# Mutations at the interface of a nanobody with the toxin RelE

The nanobody covers a largely helical surface of RelE, a bacterial addiction module toxin. Acidic side chains lie among hydrophobic ones on this surface, with a strand along one edge.

Target sequence: MIYKIDFTRAARKQFLGFPEQVQIRLEEKIDKLAKDPRPNGVEKLSGLENIYRIRIGKYRVIYNIQDEVLIVLVVKIGHRKEVYRR

Starting nanobody: EVQLVESGGGVVQPGGSLRLSCAASGFTSRARREYWYRQAAGIERELIASITSIGLTDYVDSVKGRFTISRDNSENTMYLQMNSLRAEDTGLYYCASYYRSDPNPSGGYEKYWGQGTLVTVSS

Predicted structure:
Amino acid sequence: MIYKIDFTRAARKQFLGFPEQVQIRLEEKIDKLAKDPRPNGVEKLSGLENIYRIRIGKYRVIYNIQDEVLIVLVVKIGHRKEVYRR
Amino acid sequence: EVQLVESGGGVVQPGGSLRLSCAASGFTSRARREYWYRQAAGIERELIASITSIGLTDYVDSVKGRFTISRDNSENTMYLQMNSLRAEDTGLYYCASYYRSDPNPSGGYEKYWGQGTLVTVSS
């Protein structure tokens, strides 16, 4: 079962703003979500419908899983420091 | 041996269309980032389009709305659809891609280049 990876407009802007080598590392790990959207060590964010977070080095990727249509929607990517500043 | 080969270049009238292909062979991993560049005579090679392994695309302003980069994972091939061609689009077009250079987990990705395919837009 293969999920389609998609990005919100905000997440796309965040992704494209990182240095190229960071983008390559992030896309490698994000691409794996297409075949396994709930990998070992993934965190489901409580109180939110099908929202998950994975850690990729110093970065966090927050995404929504839409199992009925087989979509993984990336909603936020941030450096660890910036993700927590709210 | 690893290799990127462009094809589909040729002579076309202004307003016409061409579809370039970039076929990869000999690589043991998927491409992570794929590019098209062009080079007009006497000018530096210019990045014009990119696509990530997860489908995000980006374009230089001069080709937005006219050119479309795409990939076919089943054939390990990347494409550049060029519509509404203009004289200033004349040049040598190169594909480039990142592939994992080393099976070692600490190894990175390296950028590989094709030899180029000539596009001539003339009235």

All structures and outcomes here come from computation, not from experiment. Numbering is sequential along each chain, and RelE residues are marked "target"; all others are the nanobody's. Each variant is built on and compared with the current lead, initially the starting nanobody.

## S29F/I54F

S29F/I54F strengthens the modelled interaction and becomes the current lead. In CDR2, I54 rests against target F7, E27 and D31. Phenylalanine keeps these contacts and also reaches target I5 and I30, suggesting that the ring fills a hydrophobic patch between strand and helix. Position 29 in CDR1 makes no stable contact either way, though it may contribute indirectly.

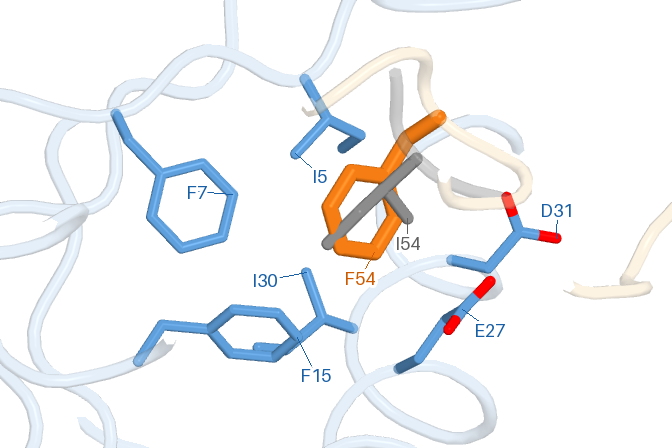
I54F beside target I5, F7, E27, I30 and D31, with the old side chain gray, the new one orange and target residues blue. Dashes in these pictures mark polar contacts in a single prediction; the discussion ignores those that don't recur across predictions.

## A31H/T52Y

With A31H/T52Y, the modelled interaction gets weaker. A31 in CDR1 only grazes target D31, whereas histidine hydrogen-bonds to it. Tyrosine keeps the contacts of CDR2's T52 with target F15 and E27 and adds target L16. These gains do not explain the decline.

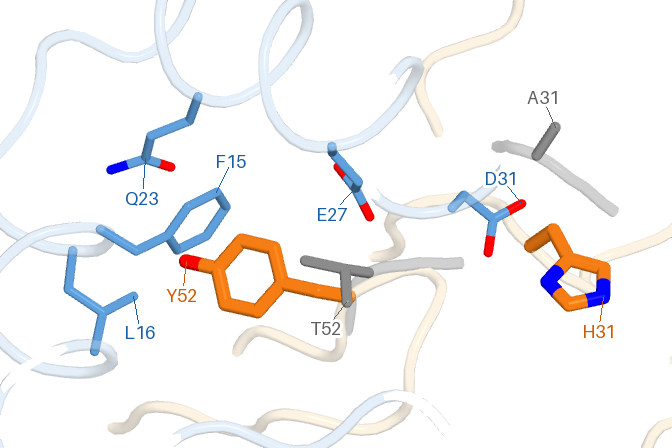
T52Y and A31H with target F15, L16, Q23, E27 and D31.

## T52H/K111H

T52H/K111H makes the modelled interaction much weaker, and no reliable binding pose emerges. In the lead, T52 lies against target F15 and E27, while K111 in CDR3 just brushes target E20. Histidine may fit poorly in threonine's space, but the two effects cannot be separated.

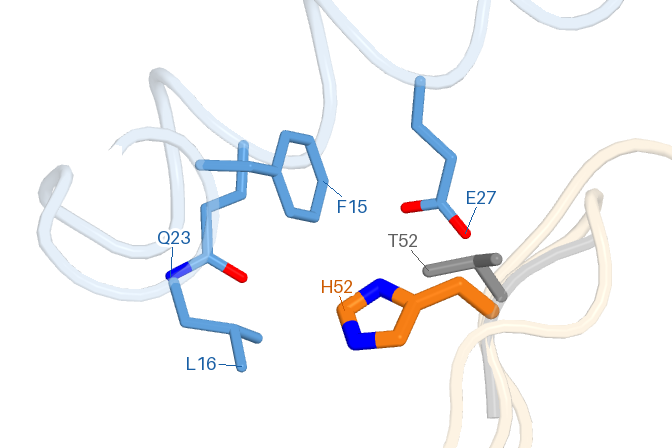
T52H among target F15, L16, Q23 and E27.

## Y35H/R100K

The modelled interaction weakens with Y35H/R100K. Histidine preserves the hydrogen bond from CDR1 to target E20, but lysine loses the salt bridge between CDR3's R100 and target E28. Positive charge alone may not replace arginine's longer reach and broad guanidinium group.

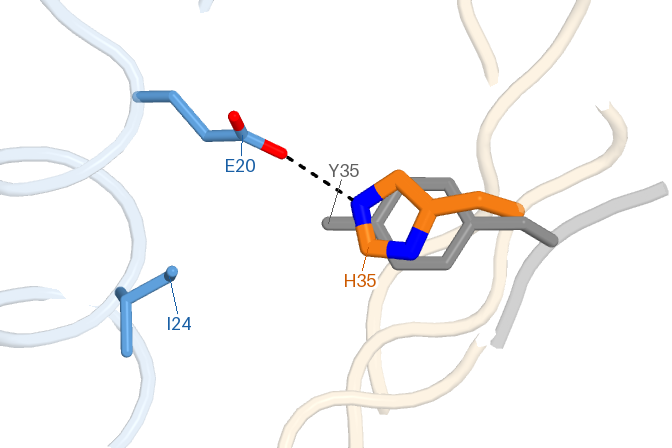
Y35H near target E20 and I24.

## F54W/Y109L

F54W/Y109L gives a weaker modelled interaction. Tryptophan retains phenylalanine's contacts, adds target F15 and hydrogen-bonds to target D31, while S53 loses its own bond to that aspartate. In CDR3, leucine scarcely reaches target I24, on which Y109 rests. These losses may outweigh what the larger ring adds.

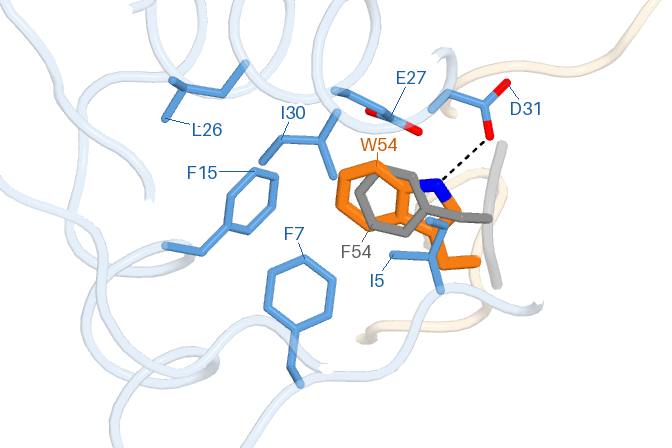
F54W with target I5, F7, F15, E27, I30 and D31.

## L56R/Y109G

After L56R/Y109G, the modelled interaction is far weaker and the nanobody cannot be placed with confidence. L56 in CDR2 sits against target F7, R12 and F15, so arginine would bring positive charge near aromatic rings and a like charge. Glycine removes the ring covering target I24. Either could be responsible.

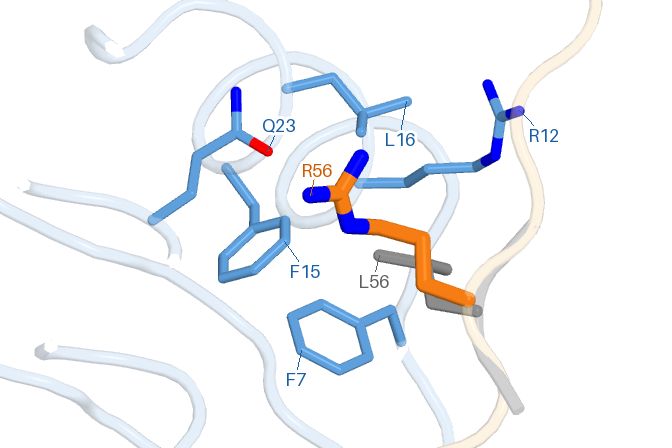
L56R overlaid on the lead's pose, with target F7, R12, F15 and L16.

## F54Y/D58F

F54Y/D58F greatly weakens the modelled interaction, leaving the pose uncertain. The tyrosine hydroxyl may be hard to accommodate near target I5 and I30. The second mutation puts a bulky ring where D58, also in CDR2, meets target L16.

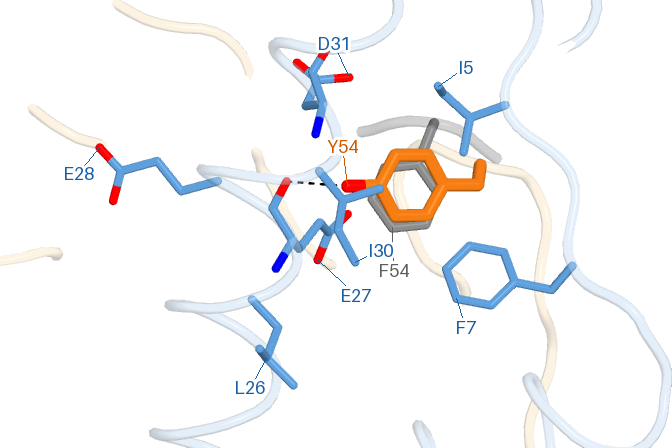
F54Y beside target I5, F7, E27, I30 and D31.

## S53Q/K111R

The modelled interaction is weaker for S53Q/K111R. S53 in CDR2 hydrogen-bonds to target E27 and D31, whereas glutamine merely leans on the aspartate. Position 111 stays in marginal contact with target E20. Serine's short hydroxyl group seems better placed for the acidic pair.

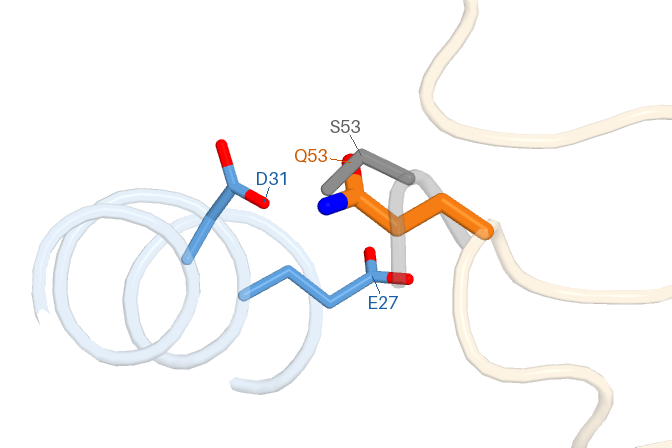
S53Q facing target E27 and D31.

## R32I/D102N

R32I/D102N makes the modelled interaction stronger, and both mutations join the current lead. R32 in CDR1 only skims target E27, while isoleucine packs against target I24 and E27, plausibly a better match for this partly hydrophobic helix face. Elsewhere, D58 gains a salt bridge to target R12. Position 102 in CDR3 has no lasting contact before or after.

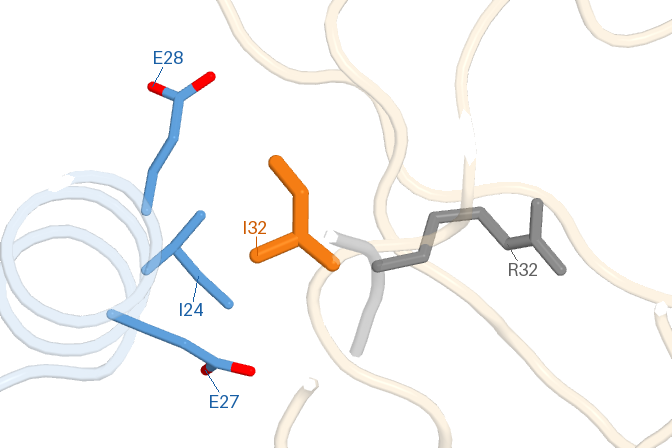
R32I with target I24, E27 and E28.

## R33I/Y99F

With R33I/Y99F, the modelled interaction becomes much weaker. R33 in CDR1 forms a salt bridge with target E27 and a hydrogen bond with target Q23; isoleucine offers only packing, against target Q23 and I24. Position 99 in CDR3 makes no consistent contact with either ring. This variant alone cannot show which mutation is costly.

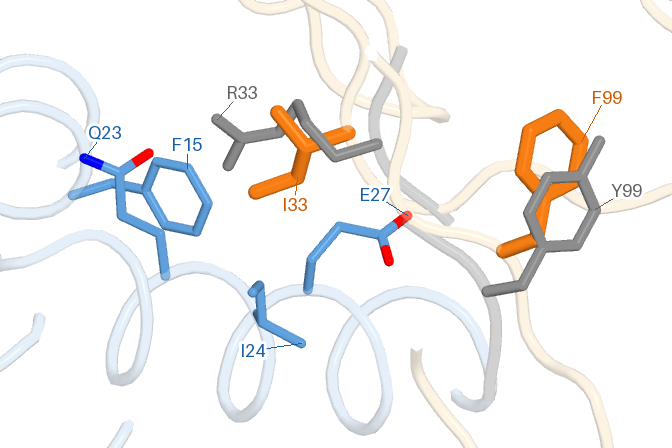
R33I and Y99F with target F15, Q23, I24 and E27.

## T52K/F54N

T52K/F54N sharply weakens the modelled interaction and yields no dependable pose. Asparagine replaces the ring that reaches target I5, F7 and I30, and lysine puts a long, charged chain beside target F15. Both probably suit this hydrophobic area poorly.

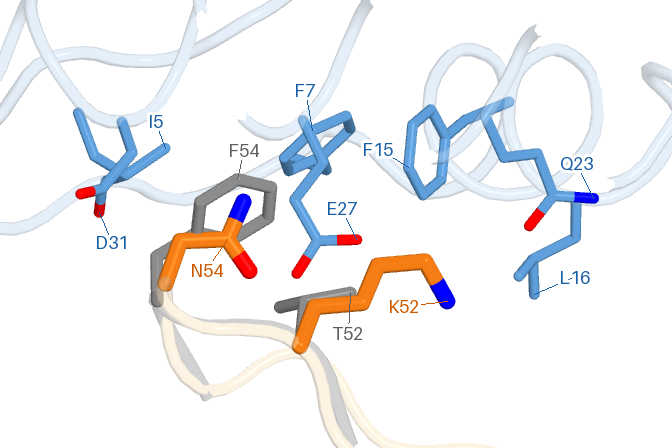
F54N and T52K overlaid on the lead's pose, with target I5, F7, F15 and E27.

## F54V/D58Q

A much weaker modelled interaction follows F54V/D58Q. Valine keeps most of phenylalanine's neighbours but falls short of target I5. Glutamine still touches target L16 but, being neutral, cannot form the salt bridge to target R12. Both reduced packing and lost charge may matter.

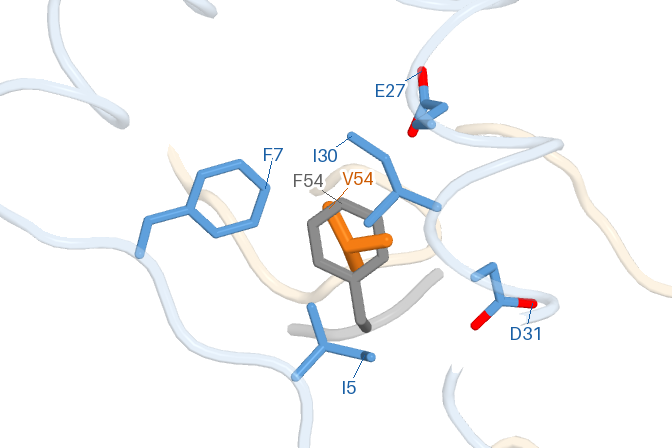
F54V among target I5, F7, E27, I30 and D31.

## Y98E/Y109L

Y98E/Y109L leaves the modelled interaction far weaker, with no trustworthy pose. In the lead, both CDR3 tyrosines cover target I24, with Y98 hydrogen-bonding to target Q21 and Y109 to target E28. The variant removes both rings, and its glutamate may be repelled by target E20.

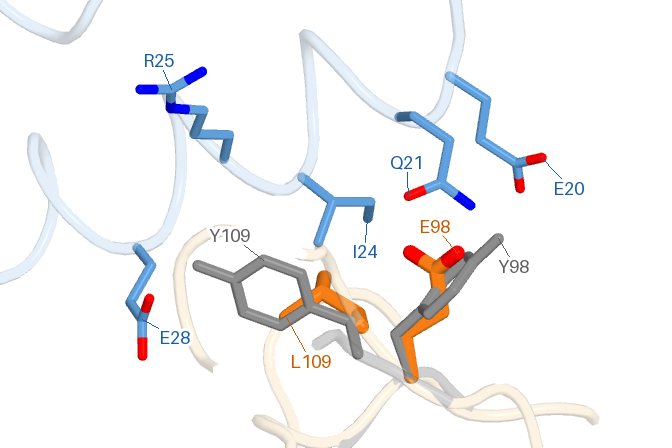
Y98E and Y109L overlaid on the lead's pose, with target E20, Q21, I24, R25 and E28.

## F54G/L56F

For F54G/L56F, the modelled interaction is much weaker and the placement unresolved. Glycine would leave the patch around target I5, F7 and I30 unfilled, while phenylalanine may crowd the site where L56 meets target R12 and F15.

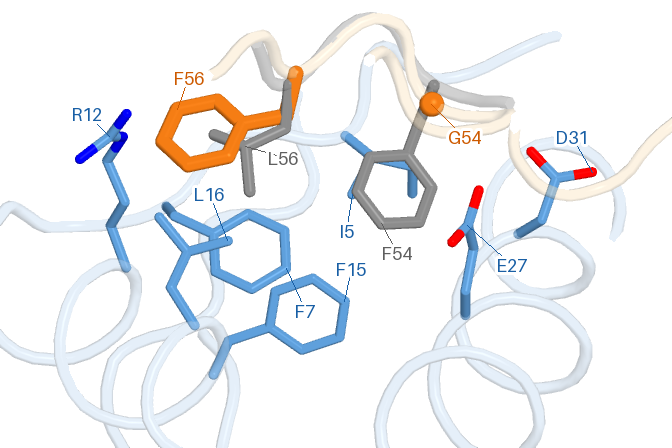
F54G and L56F overlaid on the lead's pose, with target I5, F7, R12 and F15.

## I32L/R33I

I32L/R33I leaves the modelled interaction essentially unchanged, so the current lead stays. Leucine keeps contact with target E27 but trades target I24 for E28. I33 gives up arginine's salt bridge, yet touches target I24 and makes a backbone hydrogen bond with target E27. The bridge therefore appears dispensable.

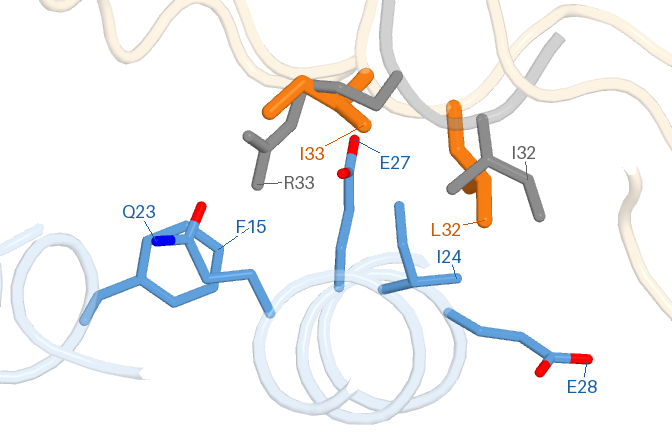
I32L and R33I with target Q23, I24, E27 and E28.

## R33I/N104D

The modelled interaction gets stronger with R33I/N104D, which becomes the current lead. I33 lies against target Q23, I24 and E27, replacing polar bonds with packing, and S53 regains a hydrogen bond to target E27. Position 104 in CDR3 has no persistent contact in either form. R33I has now accompanied a loss, a tie and a gain, so its partner mutations seem to matter, although direct contacts do not explain the roles of Y99F or N104D.

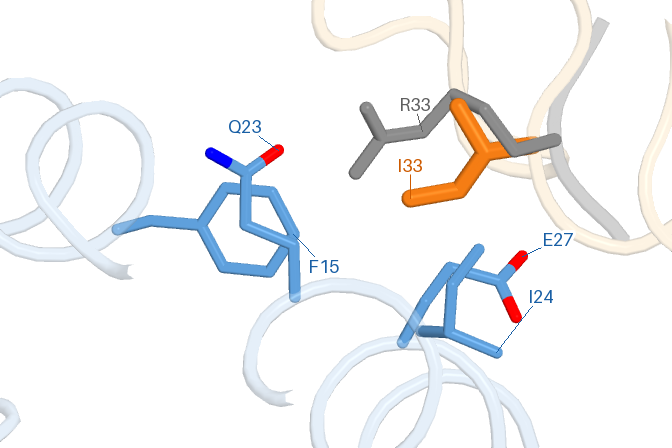
R33I beside target F15, Q23, I24 and E27.

## I32R/D104S

I32R/D104S weakens the modelled interaction greatly. Arginine forms salt bridges with target E27 and D31, but contact with target I24 is lost, as is the bridge from R30 to target D31. The arginines may compete for the same acids. S104 remains out of steady contact, though an indirect effect is possible.

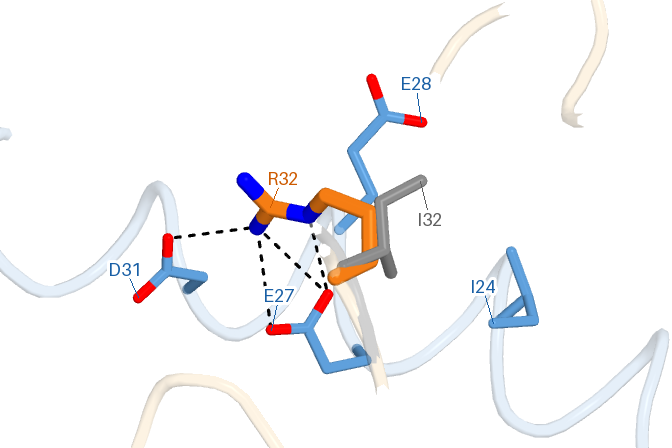
I32R with target I24, E27, E28 and D31.

## R30D/Y35F

With R30D/Y35F, the modelled interaction is far weaker. R30 in CDR1 pairs with target E27 and D31, whereas aspartate holds no stable contact. Position 35 rests on target E20 with either ring, so the charge reversal is the likelier cause.

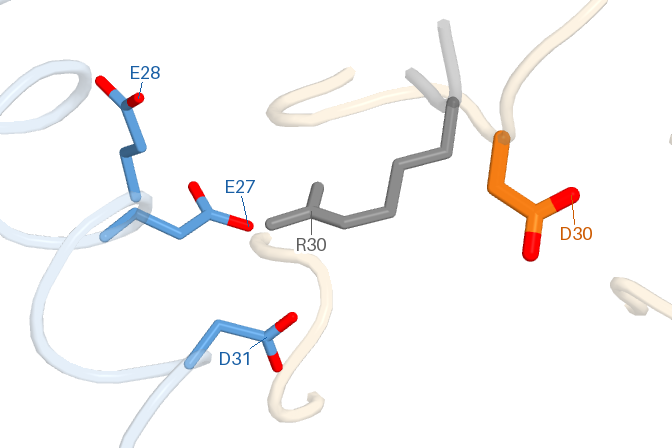
R30D near target E27, E28 and D31.

## T52Q/Y109L

T52Q/Y109L produces a much weaker modelled interaction. Glutamine exchanges packing against target E27 for a hydrogen bond to target Q23, and leucine keeps target I24 but loses target E28. I32 and I33 also shed contacts, suggesting a looser fit along the helix.

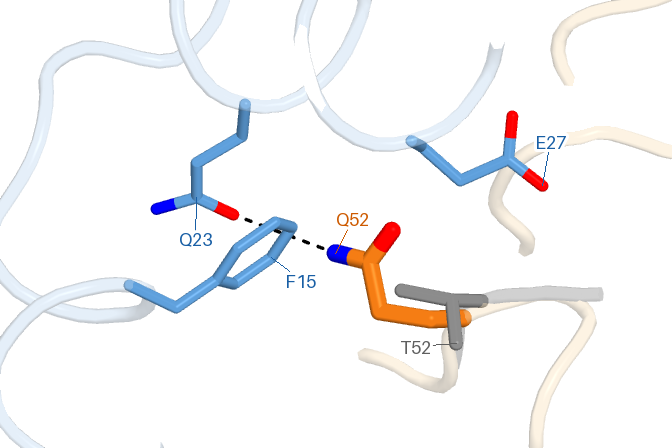
T52Q beside target F15, Q23 and E27.

## S29F/R32I/R33I/I54F/D102N/N104D

The best design overall carries S29F/R32I/R33I/I54F/D102N/N104D. Its modelled interaction is much stronger than the starting nanobody's, and its interface is predicted with confidence.

Final sequence: EVQLVESGGGVVQPGGSLRLSCAASGFTFRAIIEYWYRQAAGIERELIASITSFGLTDYVDSVKGRFTISRDNSENTMYLQMNSLRAEDTGLYYCASYYRSNPDPSGGYEKYWGQGTLVTVSS

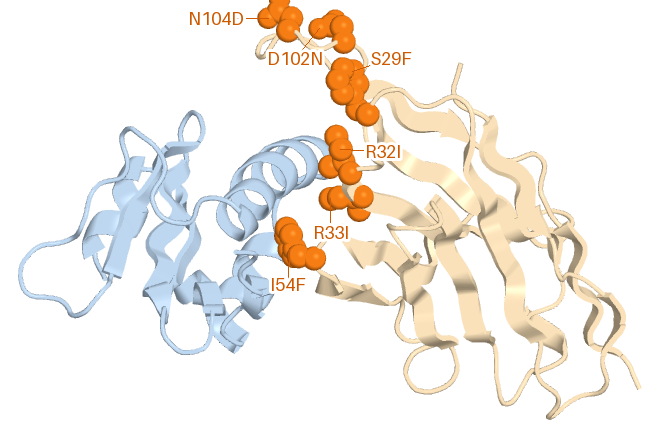
The whole complex, with RelE pale blue, the nanobody pale orange and side chains that differ from the start as orange spheres.

## What the predictions favor

Because mutations come in pairs, preferences at single positions are inferences. The predictions favor a hydrophobic core: phenylalanine at 54 against target I5, F7 and I30, leucine at 56 by target F15, and aliphatic side chains at 32 and 33 over target I24 and E27. Small hydroxyl-bearing residues suit 52 and 53. Around this core, R30 pairs with target E27 and D31, R100 with target E28, and K111 with target E20, while Y98 and Y109 combine packing on target I24 with hydrogen bonds.

The predictions argue against enlarging 52 or 53, making 54 smaller or more polar, removing the ring at 109, or placing acids at 30 or 98 opposite the target's own. Extra salt bridges from 32 or 33 show no predicted advantage over close nonpolar packing.